Nanobody variants against Desulfovibrio acyl carrier protein

An aspartate in a surface loop is the most distinctive residue of this site on the acyl carrier protein of Desulfovibrio, because its backbone pairs directly with the backbone of the nanobody's CDR2. All the structures and outcomes described here are computed predictions, and none is an experimental measurement.

Target sequence: MKSLTHAAALEAVKAIVADIFECDPASLHETTRLMTDLPCESVDLLEISIRLGQACHIAVDDETAFLRSVRLWAADGPQALAAACPHLPEARREEIRLQVSASPALSPLSLGDLAHYATYAAAQG

Starting nanobody: QLQLVESGGGLVQAGGSMRLSCAASRNISDLLMGWHRQAPGKQRELVAKIGNIASSYADSVKGRFTISRDNTKNTVYLQMNSLKVEDTAVYYCAAYEDLLYKSYWGQGTQVTVSS

This is the structural model for those sequences.
């Protein structure tokens, strides 16, 4: 769908995540970190990818959607991060850069980041 | 560099309860934490995992075991109720650093459930 809003995408992400992790969707927020706030495993990422793609009618590129190389992108500078994450607002990319600098072992990936990916991917086609 | 130290294991009769503790050497508030166990001659298996918002459990322990954390004490707990002989194992505390694909493990604490 071409007119997927951020709010609608976020609700889809919350519904998927709440079902997978058996938690109340009301406890999930834009800033909830997928990899540290929830008991996420590799198999869960695969299921999220499939369900998000089906719910939003998009092709999910896991590398981009889940920020898999975010340490490398952040280390290569703001231009590299912007090129890798065109779906994210500039303010969020700067926040990610600071988060990675402060805690390089921990993923900054949030549910809002997945919602931004879904809206961006839906707009592409 | 994260050190995890388990305590609280021991001998308990079937139907009994036991609480395991895992003390971390630094702040764990941003870490996904878990408990695994390994019975003699078996592979290590996941028992429970805990994030800041939600927890998950192996089917064999759901309803009997509860994982919890106290981030102010850098400690993770496993409350084990209605213990069965098949719960006998060495229990290991774990922490996960996802971006580095690295897991930290404690030394383990023995839990023995006698009938």
């Amino acid at each position: 769908m071409k007119s997927l809003t951020h709010a609608a995408a976020l609700e889809a992400v919350k519904a998927i995540v709440a079902d997978i992790f058996e938690c109340d969707p009301a406890s999930l927020h834009e800033t909830t970190r997928l990899m540290t706030d929830l008991p996420c495993e590799s198999v869960d990422l695969l299921e999220i990818s499939i369900r998000l793609g089906q719910a939003c009618h998009i092709a999910v590129d896991d590398e981009t959607a889940f920020l898999r190389s975010v340490r490398l992108w952040a280390a290569d500078g703001p231009q590299a991060l912007a090129a890798a994450c065109p779906h994210l607002p500039e303010a969020r990319r700067e926040e990610i850069r600071l988060q990675v600098s402060a805690s390089p072992a921990l993923s900054p990936l949030s549910l809002g980041d997945l919602a931004h990916y879904a809206t961006y991917a839906a707009a592409q086609g | 560099q994260l050190q995890l130290v388990e305590s609280g294991g021991g001998l308990v009769q079937a139907g009994g309860s036991m609480r395991l503790s895992c003390a971390a050497s630094r702040n764990i508030s941003d870490l996904l934490m878990g408990w695994h166990r390994q019975a003699p001659g078996k592979q290590r298996e996941l028992v429970a995992k805990i994030g800041n918002i939600a927890s998950s459990y192996a089917d064999s322990v759901k309803g009997r075991f509860t994982i919890s954390r106290d981030n102010t004490k850098n400690t993770v707990y496993l409350q084990m109720n209605s213990l069965k002989v098949e719960d006998t194992a060495v229990y290991y505390c774990a922490a996960y650093e996802d971006l580095l694909y690295k897991s930290y493990w404690g030394q383990g604490t023995q839990v023995t459930v006698s009938s």

Numbering is sequential along each chain and follows no antibody scheme. At the start, binder Asn52 and Ile53 hydrogen-bond to that aspartate, target Asp37. Nearby, binder Leu32 and Ser56 rest against target Pro39, and binder Lys49 forms a salt bridge with target Glu41. CDR3 and part of CDR1 cover a second target loop around Ala105 and Leu106.

The first design combines L32N and S56D, replacing the binder residues that lie against target Pro39. Predicted affinity falls sharply, and no reliable pose emerges. A proline ring offers a nonpolar face with no hydrogen-bond donor, so an amide and a carboxylate are probably poor partners for it.

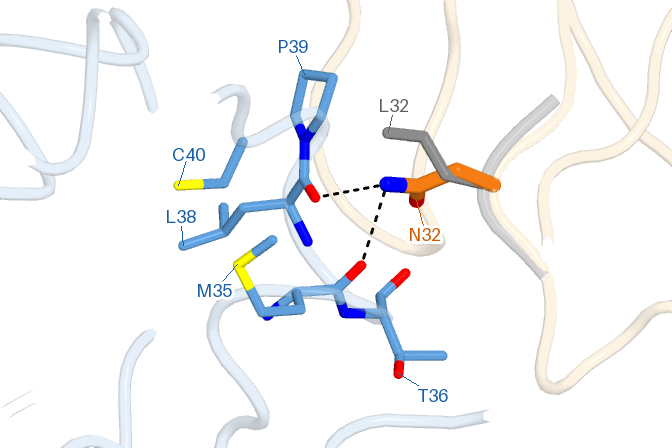
L32N, with the old side chain in gray, the new one in orange, and target residues including Thr36, Leu38 and Pro39 in blue. These views use one predicted model apiece and draw its polar contacts as dashes; a bond that most other predictions lack is treated as absent in the text.

D30N and A54V alter binder Asp30, which contacts target Leu106, and Ala54, which grazes target Phe21, Cys23 and Asp37 through Pro39. This design is inferior to the start by the score and cannot be placed with confidence. A branched valine may crowd the space around position 54, or the lost charge may matter.

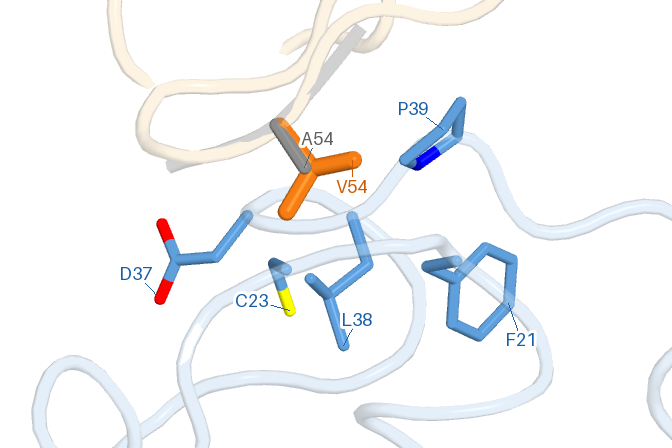
A54V laid onto the earlier pose, beside target Phe21, Cys23 and Pro39.

S55A comes next, together with L99G. Binder Ser55 only brushes target Phe21 and Pro39, whereas Leu99 lies against target Val70 and Ala105 through Ser107 and bonds to the Ala105 backbone. Computed binding goes far down, leaving no dependable pose. The likelier cause is the glycine, which removes a well-engaged side chain and makes CDR3 more flexible.

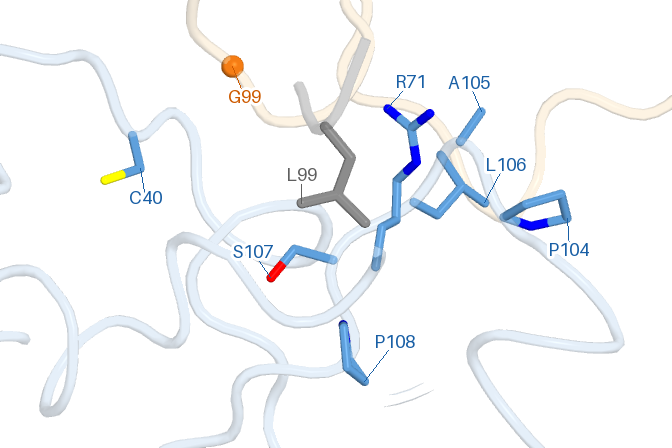
L99G laid onto the earlier pose, near target Arg71 and Pro104 through Pro108.

D30N is then paired with G51S. Binder Asp30 meets target Leu106, and Gly51 sits at the edge of contact with target Thr36 through Leu38. The pair is predicted to impair binding severely, and the pose is uncertain. Since this fares worse than D30N with A54V, the serine is suspect, perhaps because a side chain here disturbs the neighbouring backbone pairing.

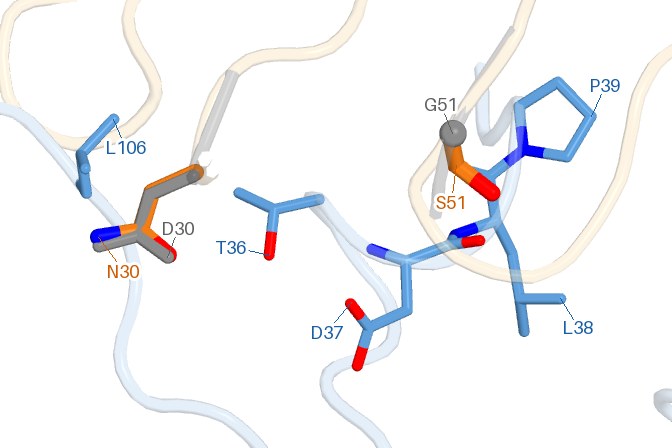
G51S and D30N laid onto the earlier pose, with target Thr36 through Pro39 and Leu106.

E97V and L99M both fall in CDR3, where Glu97 touches target Ala105 and Leu99 spans target Val70 and Ala105 through Ser107. Predicted affinity rises, and this design becomes the running best. Val97 keeps the Ala105 contact, while Met99 gives up the backbone bond and reaches target Met35, Arg68 and Ser107. A flexible, unbranched hydrophobic chain may fit this surface more easily, though the valine could also contribute.

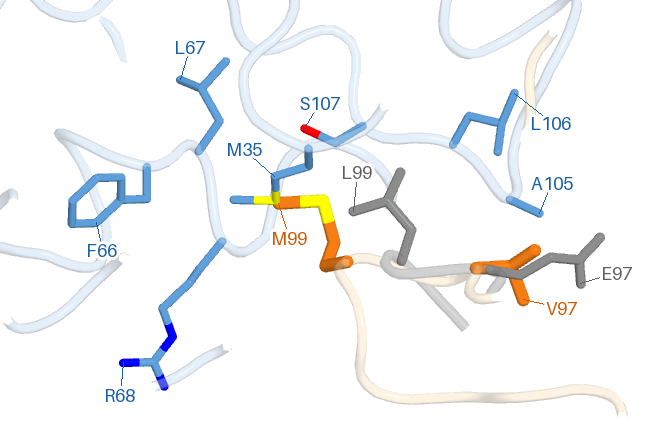
L99M and E97V, with target Met35, Arg68, Ala105 and Ser107.

On that background, L32Y and M99E replace the leucine against target Pro39 and the methionine against target Met35, Arg68 and Ser107. The result is far inferior by the score, with no convincing pose. Tyrosine may be too bulky, and partly burying a glutamate could cost more than the nearby arginine repays.

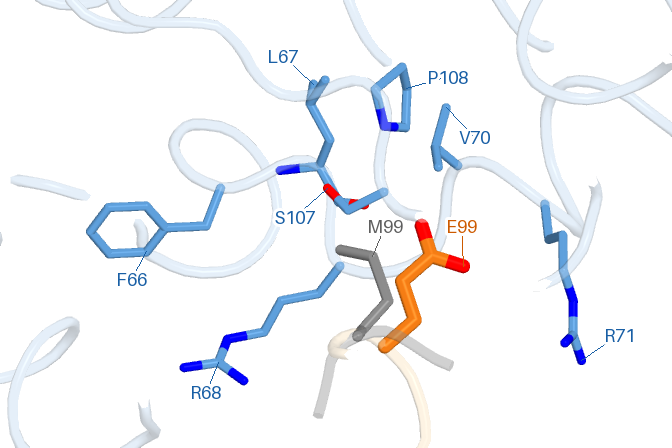
M99E among target Arg68, Val70, Arg71 and Ser107.

D30I and I53R change binder Asp30, beside target Leu106, and Ile53, which contacts target Asp37 and Leu38 and bonds to the Asp37 backbone. Computed binding drops steeply, and the complex is poorly defined. Arginine might seem a natural partner for aspartate, but this position probably needs compact nonpolar packing. The loss of Asp30 may add to the cost.

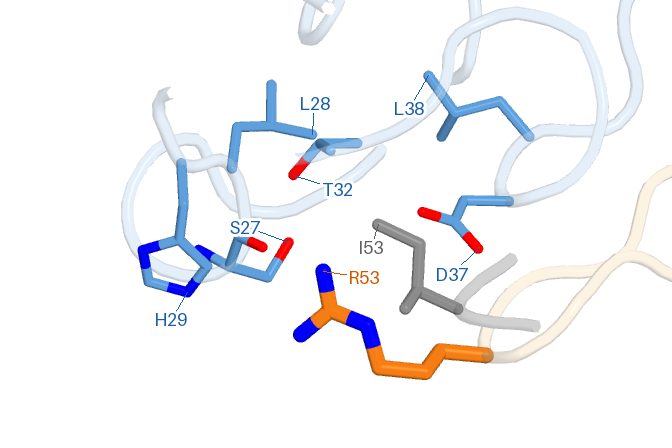
I53R laid onto the earlier pose, near target Leu28, Thr32, Asp37 and Leu38.

N52Y is combined with M99E. Binder Asn52 hydrogen-bonds to target Thr36 and Asp37, and Met99 still meets target Met35, Arg68 and Ser107. Predicted affinity falls a long way, and no trustworthy pose remains. An aromatic ring is unlikely to reproduce asparagine's short polar reach, although Glu99 could account for much of the loss.

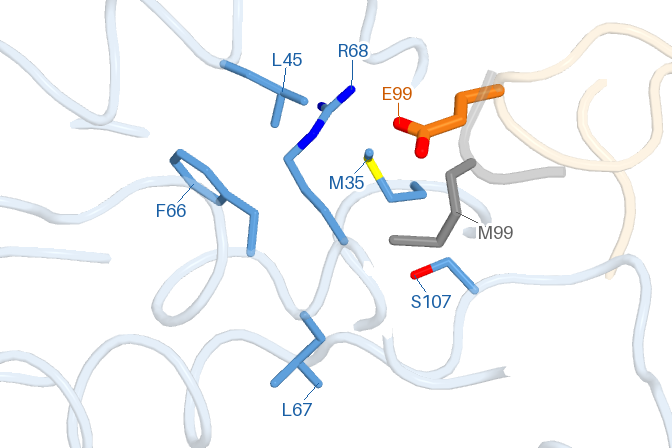
M99E, with target Met35, Leu67, Arg68 and Ser107.

L31Y and S103A replace binder Leu31, which leans on target Leu106, and binder Ser103, which has no lasting target contact. The design is far superior by the score, so both changes join the running best. Tyr31 lies against target Ala105, Ala103 stays out of contact, and binder Asp30 gains a salt bridge to target Arg33, while Met99 loses target Ser107. The broad ring may settle CDR1 in a better position, but an indirect effect of the alanine is also possible.

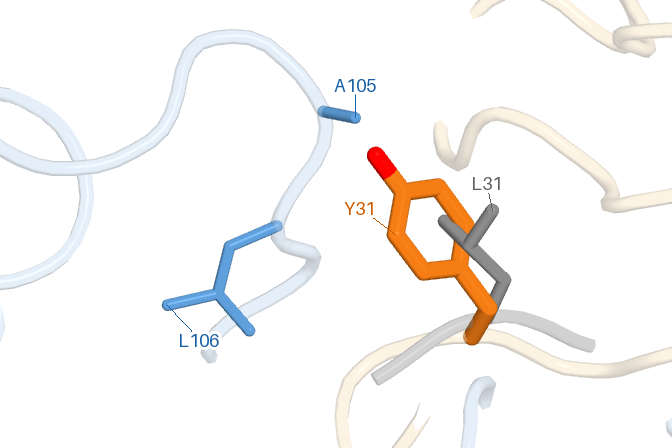
L31Y beside target Ala105 and Leu106.

Y31L and V97E restore the starting residues at positions that both now touch target Ala105. Computed binding goes down. Leu31 returns to target Leu106, Glu97 holds Ala105, and binder Met99 trades target Met35 for Ala105 and Leu106. The bridge to target Arg33 disappears even though Ala103 remains, which suggests that the tyrosine supports it.

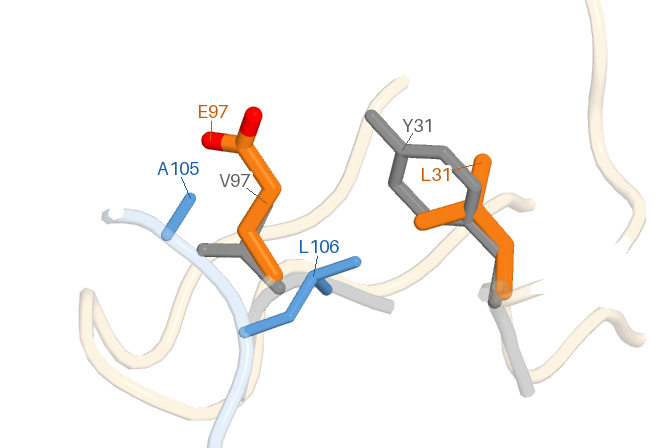
Y31L and V97E beside target Ala105 and Leu106.

I53R and A54V change neighbours in CDR2. Ile53 rests on target Thr32, Asp37 and Leu38, and Ala54 skims the patch around target Phe21 and Cys23. Together the changes are predicted to impair binding greatly, and they yield no clear pose. Both have appeared in losing designs before, consistent with a turn that has little room for extra bulk or charge.

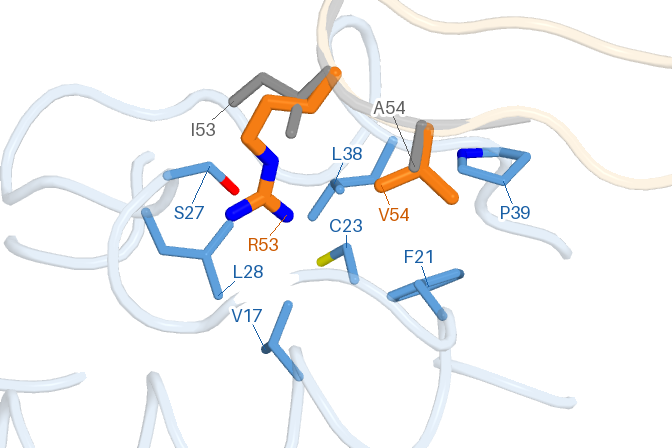
I53R and A54V laid onto the earlier pose, with target Phe21, Cys23, Leu28 and Leu38.

S29N and A54N put amides in place of binder Ser29, just within reach of target Arg33, and Ala54, facing the target's Phe21 patch. Predicted affinity falls markedly, with the pose unresolved. Asn54 is the more plausible cause, since it brings a larger polar group into mostly nonpolar surroundings.

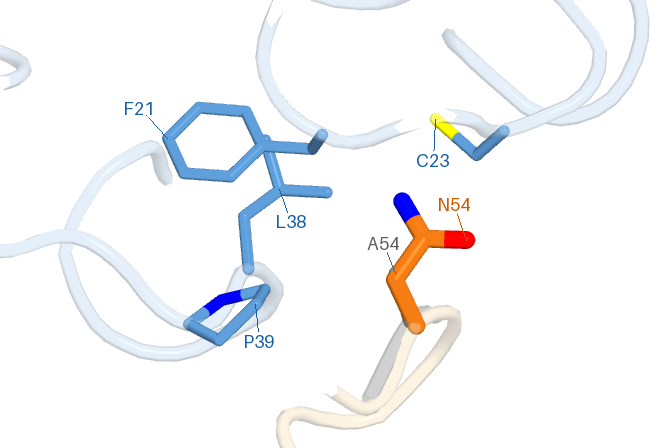
A54N laid onto the earlier pose, among target Phe21, Cys23, Leu38 and Pro39.

G51A and S55T each add a methyl group, where binder Gly51 grazes target Thr36 through Leu38 and Ser55 grazes target Pro39. By the score, the design is far inferior. Yet Ala51 now presses on target Asp37 through Pro39, and binder Lys49 and Asn52 gain hydrogen bonds, while Thr55 stays marginal and Asp30 loses target Leu106. These contacts do not explain the loss. Strain from replacing the glycine is one possibility.

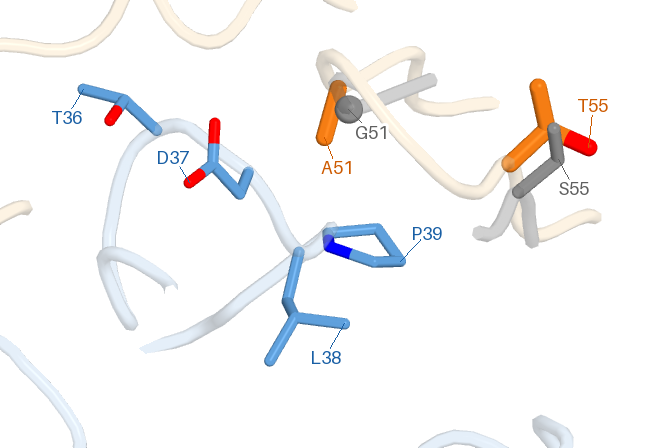
G51A and S55T along target Thr36 through Pro39.

L32M and G51K lengthen the side chain against target Pro39 and place a lysine where glycine skirts target Thr36 through Leu38. Computed binding goes down heavily, and the nanobody finds no settled position. Methionine is a fairly mild substitute for leucine, so the long charged chain at position 51 is the likelier problem.

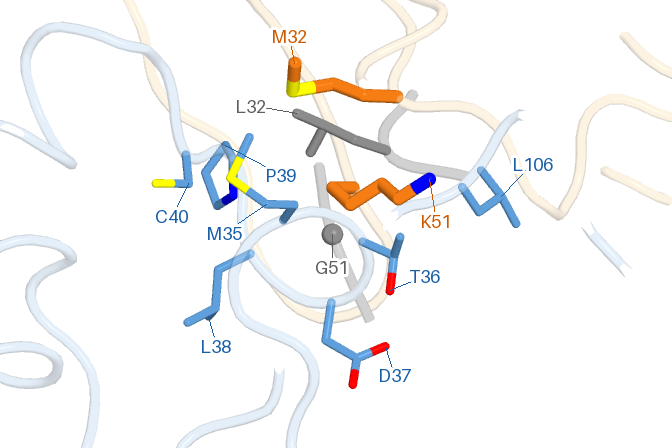
L32M and G51K laid onto the earlier pose, with target Met35 through Cys40.

D30I and D98P remove two binder aspartates. Asp30 bridges to target Arg33 and touches Leu106, while Asp98 lightly meets target Ala105 and Ser107. The changes are predicted to impair binding strongly and give no reliable pose. Isoleucine cannot keep the salt bridge, and proline may force CDR3 into an unsuitable shape.

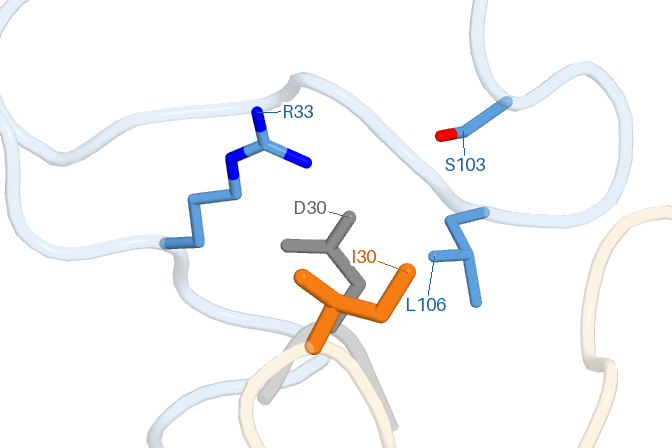
D30I near target Arg33, Ser103 and Leu106.

V97E is paired with Y101G. Binder Val97 contacts target Ala105, and Tyr101 scarcely reaches target Ser42. Predicted affinity rises, and both changes pass into the running best. Glu97 still touches Ala105, and Gly101 makes no persistent contact. Binder Tyr31 moves from target Ala105 to Leu106, Leu32 gains target Thr36, and Asp98 gains target Met35, while binder Asp30 and Asn52 lose some packing. Because V97E also appeared in a losing design, the glycine may be what lets CDR3 resettle, though neither change is tested alone.

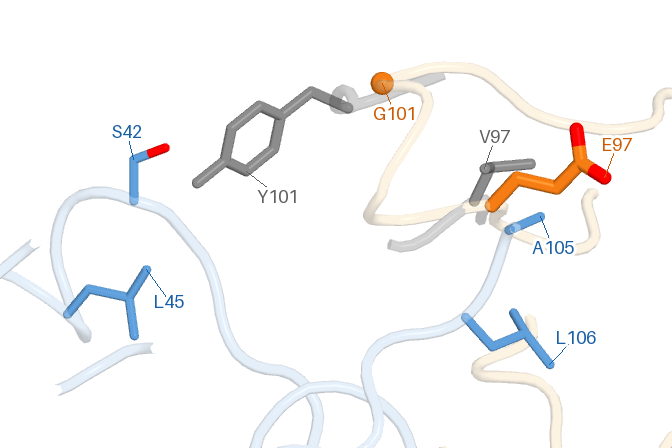
V97E and Y101G, with target Ser42, Leu45, Ala105 and Leu106.

A54G and M99Q trim the alanine near target Phe21 and replace a methionine that now lies against target Arg71 and Ala105 through Ser107. Computed binding goes down sharply. Gly54 adds a backbone bond to target Asp37, and Gln99 keeps the loop contacts but loses Arg71. Elsewhere, binder Lys49 loses its bridge to target Glu41, and the new Thr36 and Met35 contacts on the target vanish. Both changes reduce nonpolar surface, which an extra hydrogen bond apparently cannot replace.

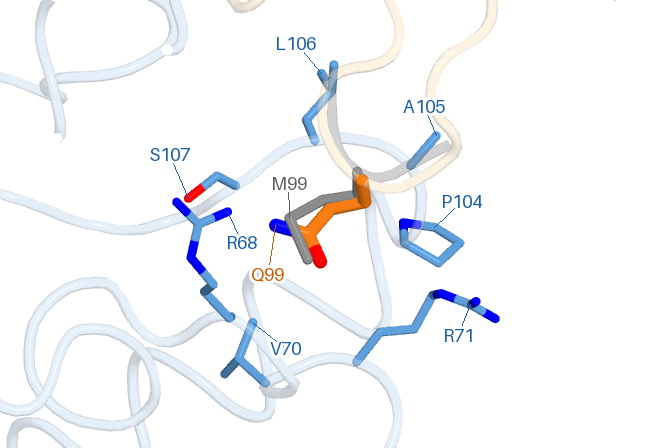
M99Q among target Val70, Arg71 and Ala105 through Ser107.

E97Q and D98G remove neighbouring charges from CDR3. Glu97 touches target Ala105, while Asp98 contacts target Met35, Leu106 and Ser107 and bonds to the backbone of Ala105 and Ser107. Predicted affinity is essentially unchanged, and the running best stands. Gln97 keeps its contact, Gly98 retains only the backbone bond to Ala105, and binder Ile53 gains target Leu28 and Thr32. Either the acidic side chains contribute little, or the new packing offsets their loss.

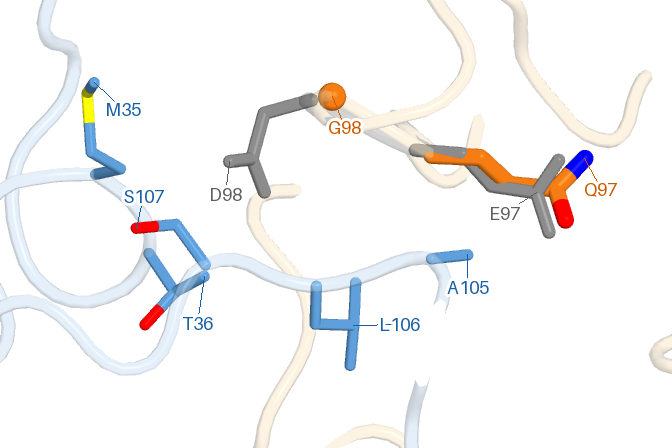
D98G and E97Q, with target Met35 and Ala105 through Ser107.

The best design overall carries L31Y, L99M, Y101G and S103A, with position 97 back at glutamate. It is far superior to the start by the score, and its interface is predicted with confidence.

Final nanobody: QLQLVESGGGLVQAGGSMRLSCAASRNISDYLMGWHRQAPGKQRELVAKIGNIASSYADSVKGRFTISRDNTKNTVYLQMNSLKVEDTAVYYCAAYEDMLGKAYWGQGTQVTVSS

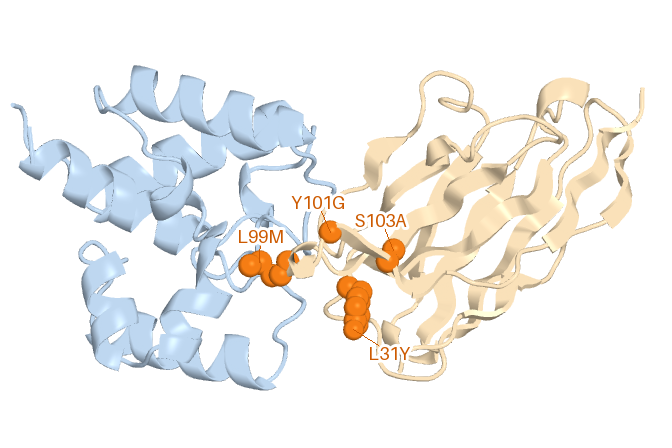
The whole final complex, with the target in pale blue, the binder in pale orange and the side chains that differ from the start as orange spheres.

The predictions favor a binder that holds both target loops through backbone hydrogen bonds flanked by nonpolar packing. At the target's Asp37 loop, that means a short polar Asn52, a hydrophobic Ile53, Leu32 and Ser56 against target Pro39, and a positive Lys49 opposite target Glu41. Binder Gly51 and Ala54 make little contact, yet every design that replaces either is inferior by the score.

Around target Ala105 through Ser107, the predictions favor an aromatic residue at binder position 31 and a flexible hydrophobic one at 99, with Leu100 alongside and the backbone of 98 and 99 bonded to target Ala105. Small residues at 101 and 103 accompany gains, Asp30 appears worth keeping, and the charges at 97 and 98 seem dispensable. Because the changes come in pairs, these preferences for single positions remain inferences. The pattern argues against added bulk or charge in the CDR2 turn, polar or bulky replacements for Leu32, proline at 98, and glycine or a polar side chain at 99.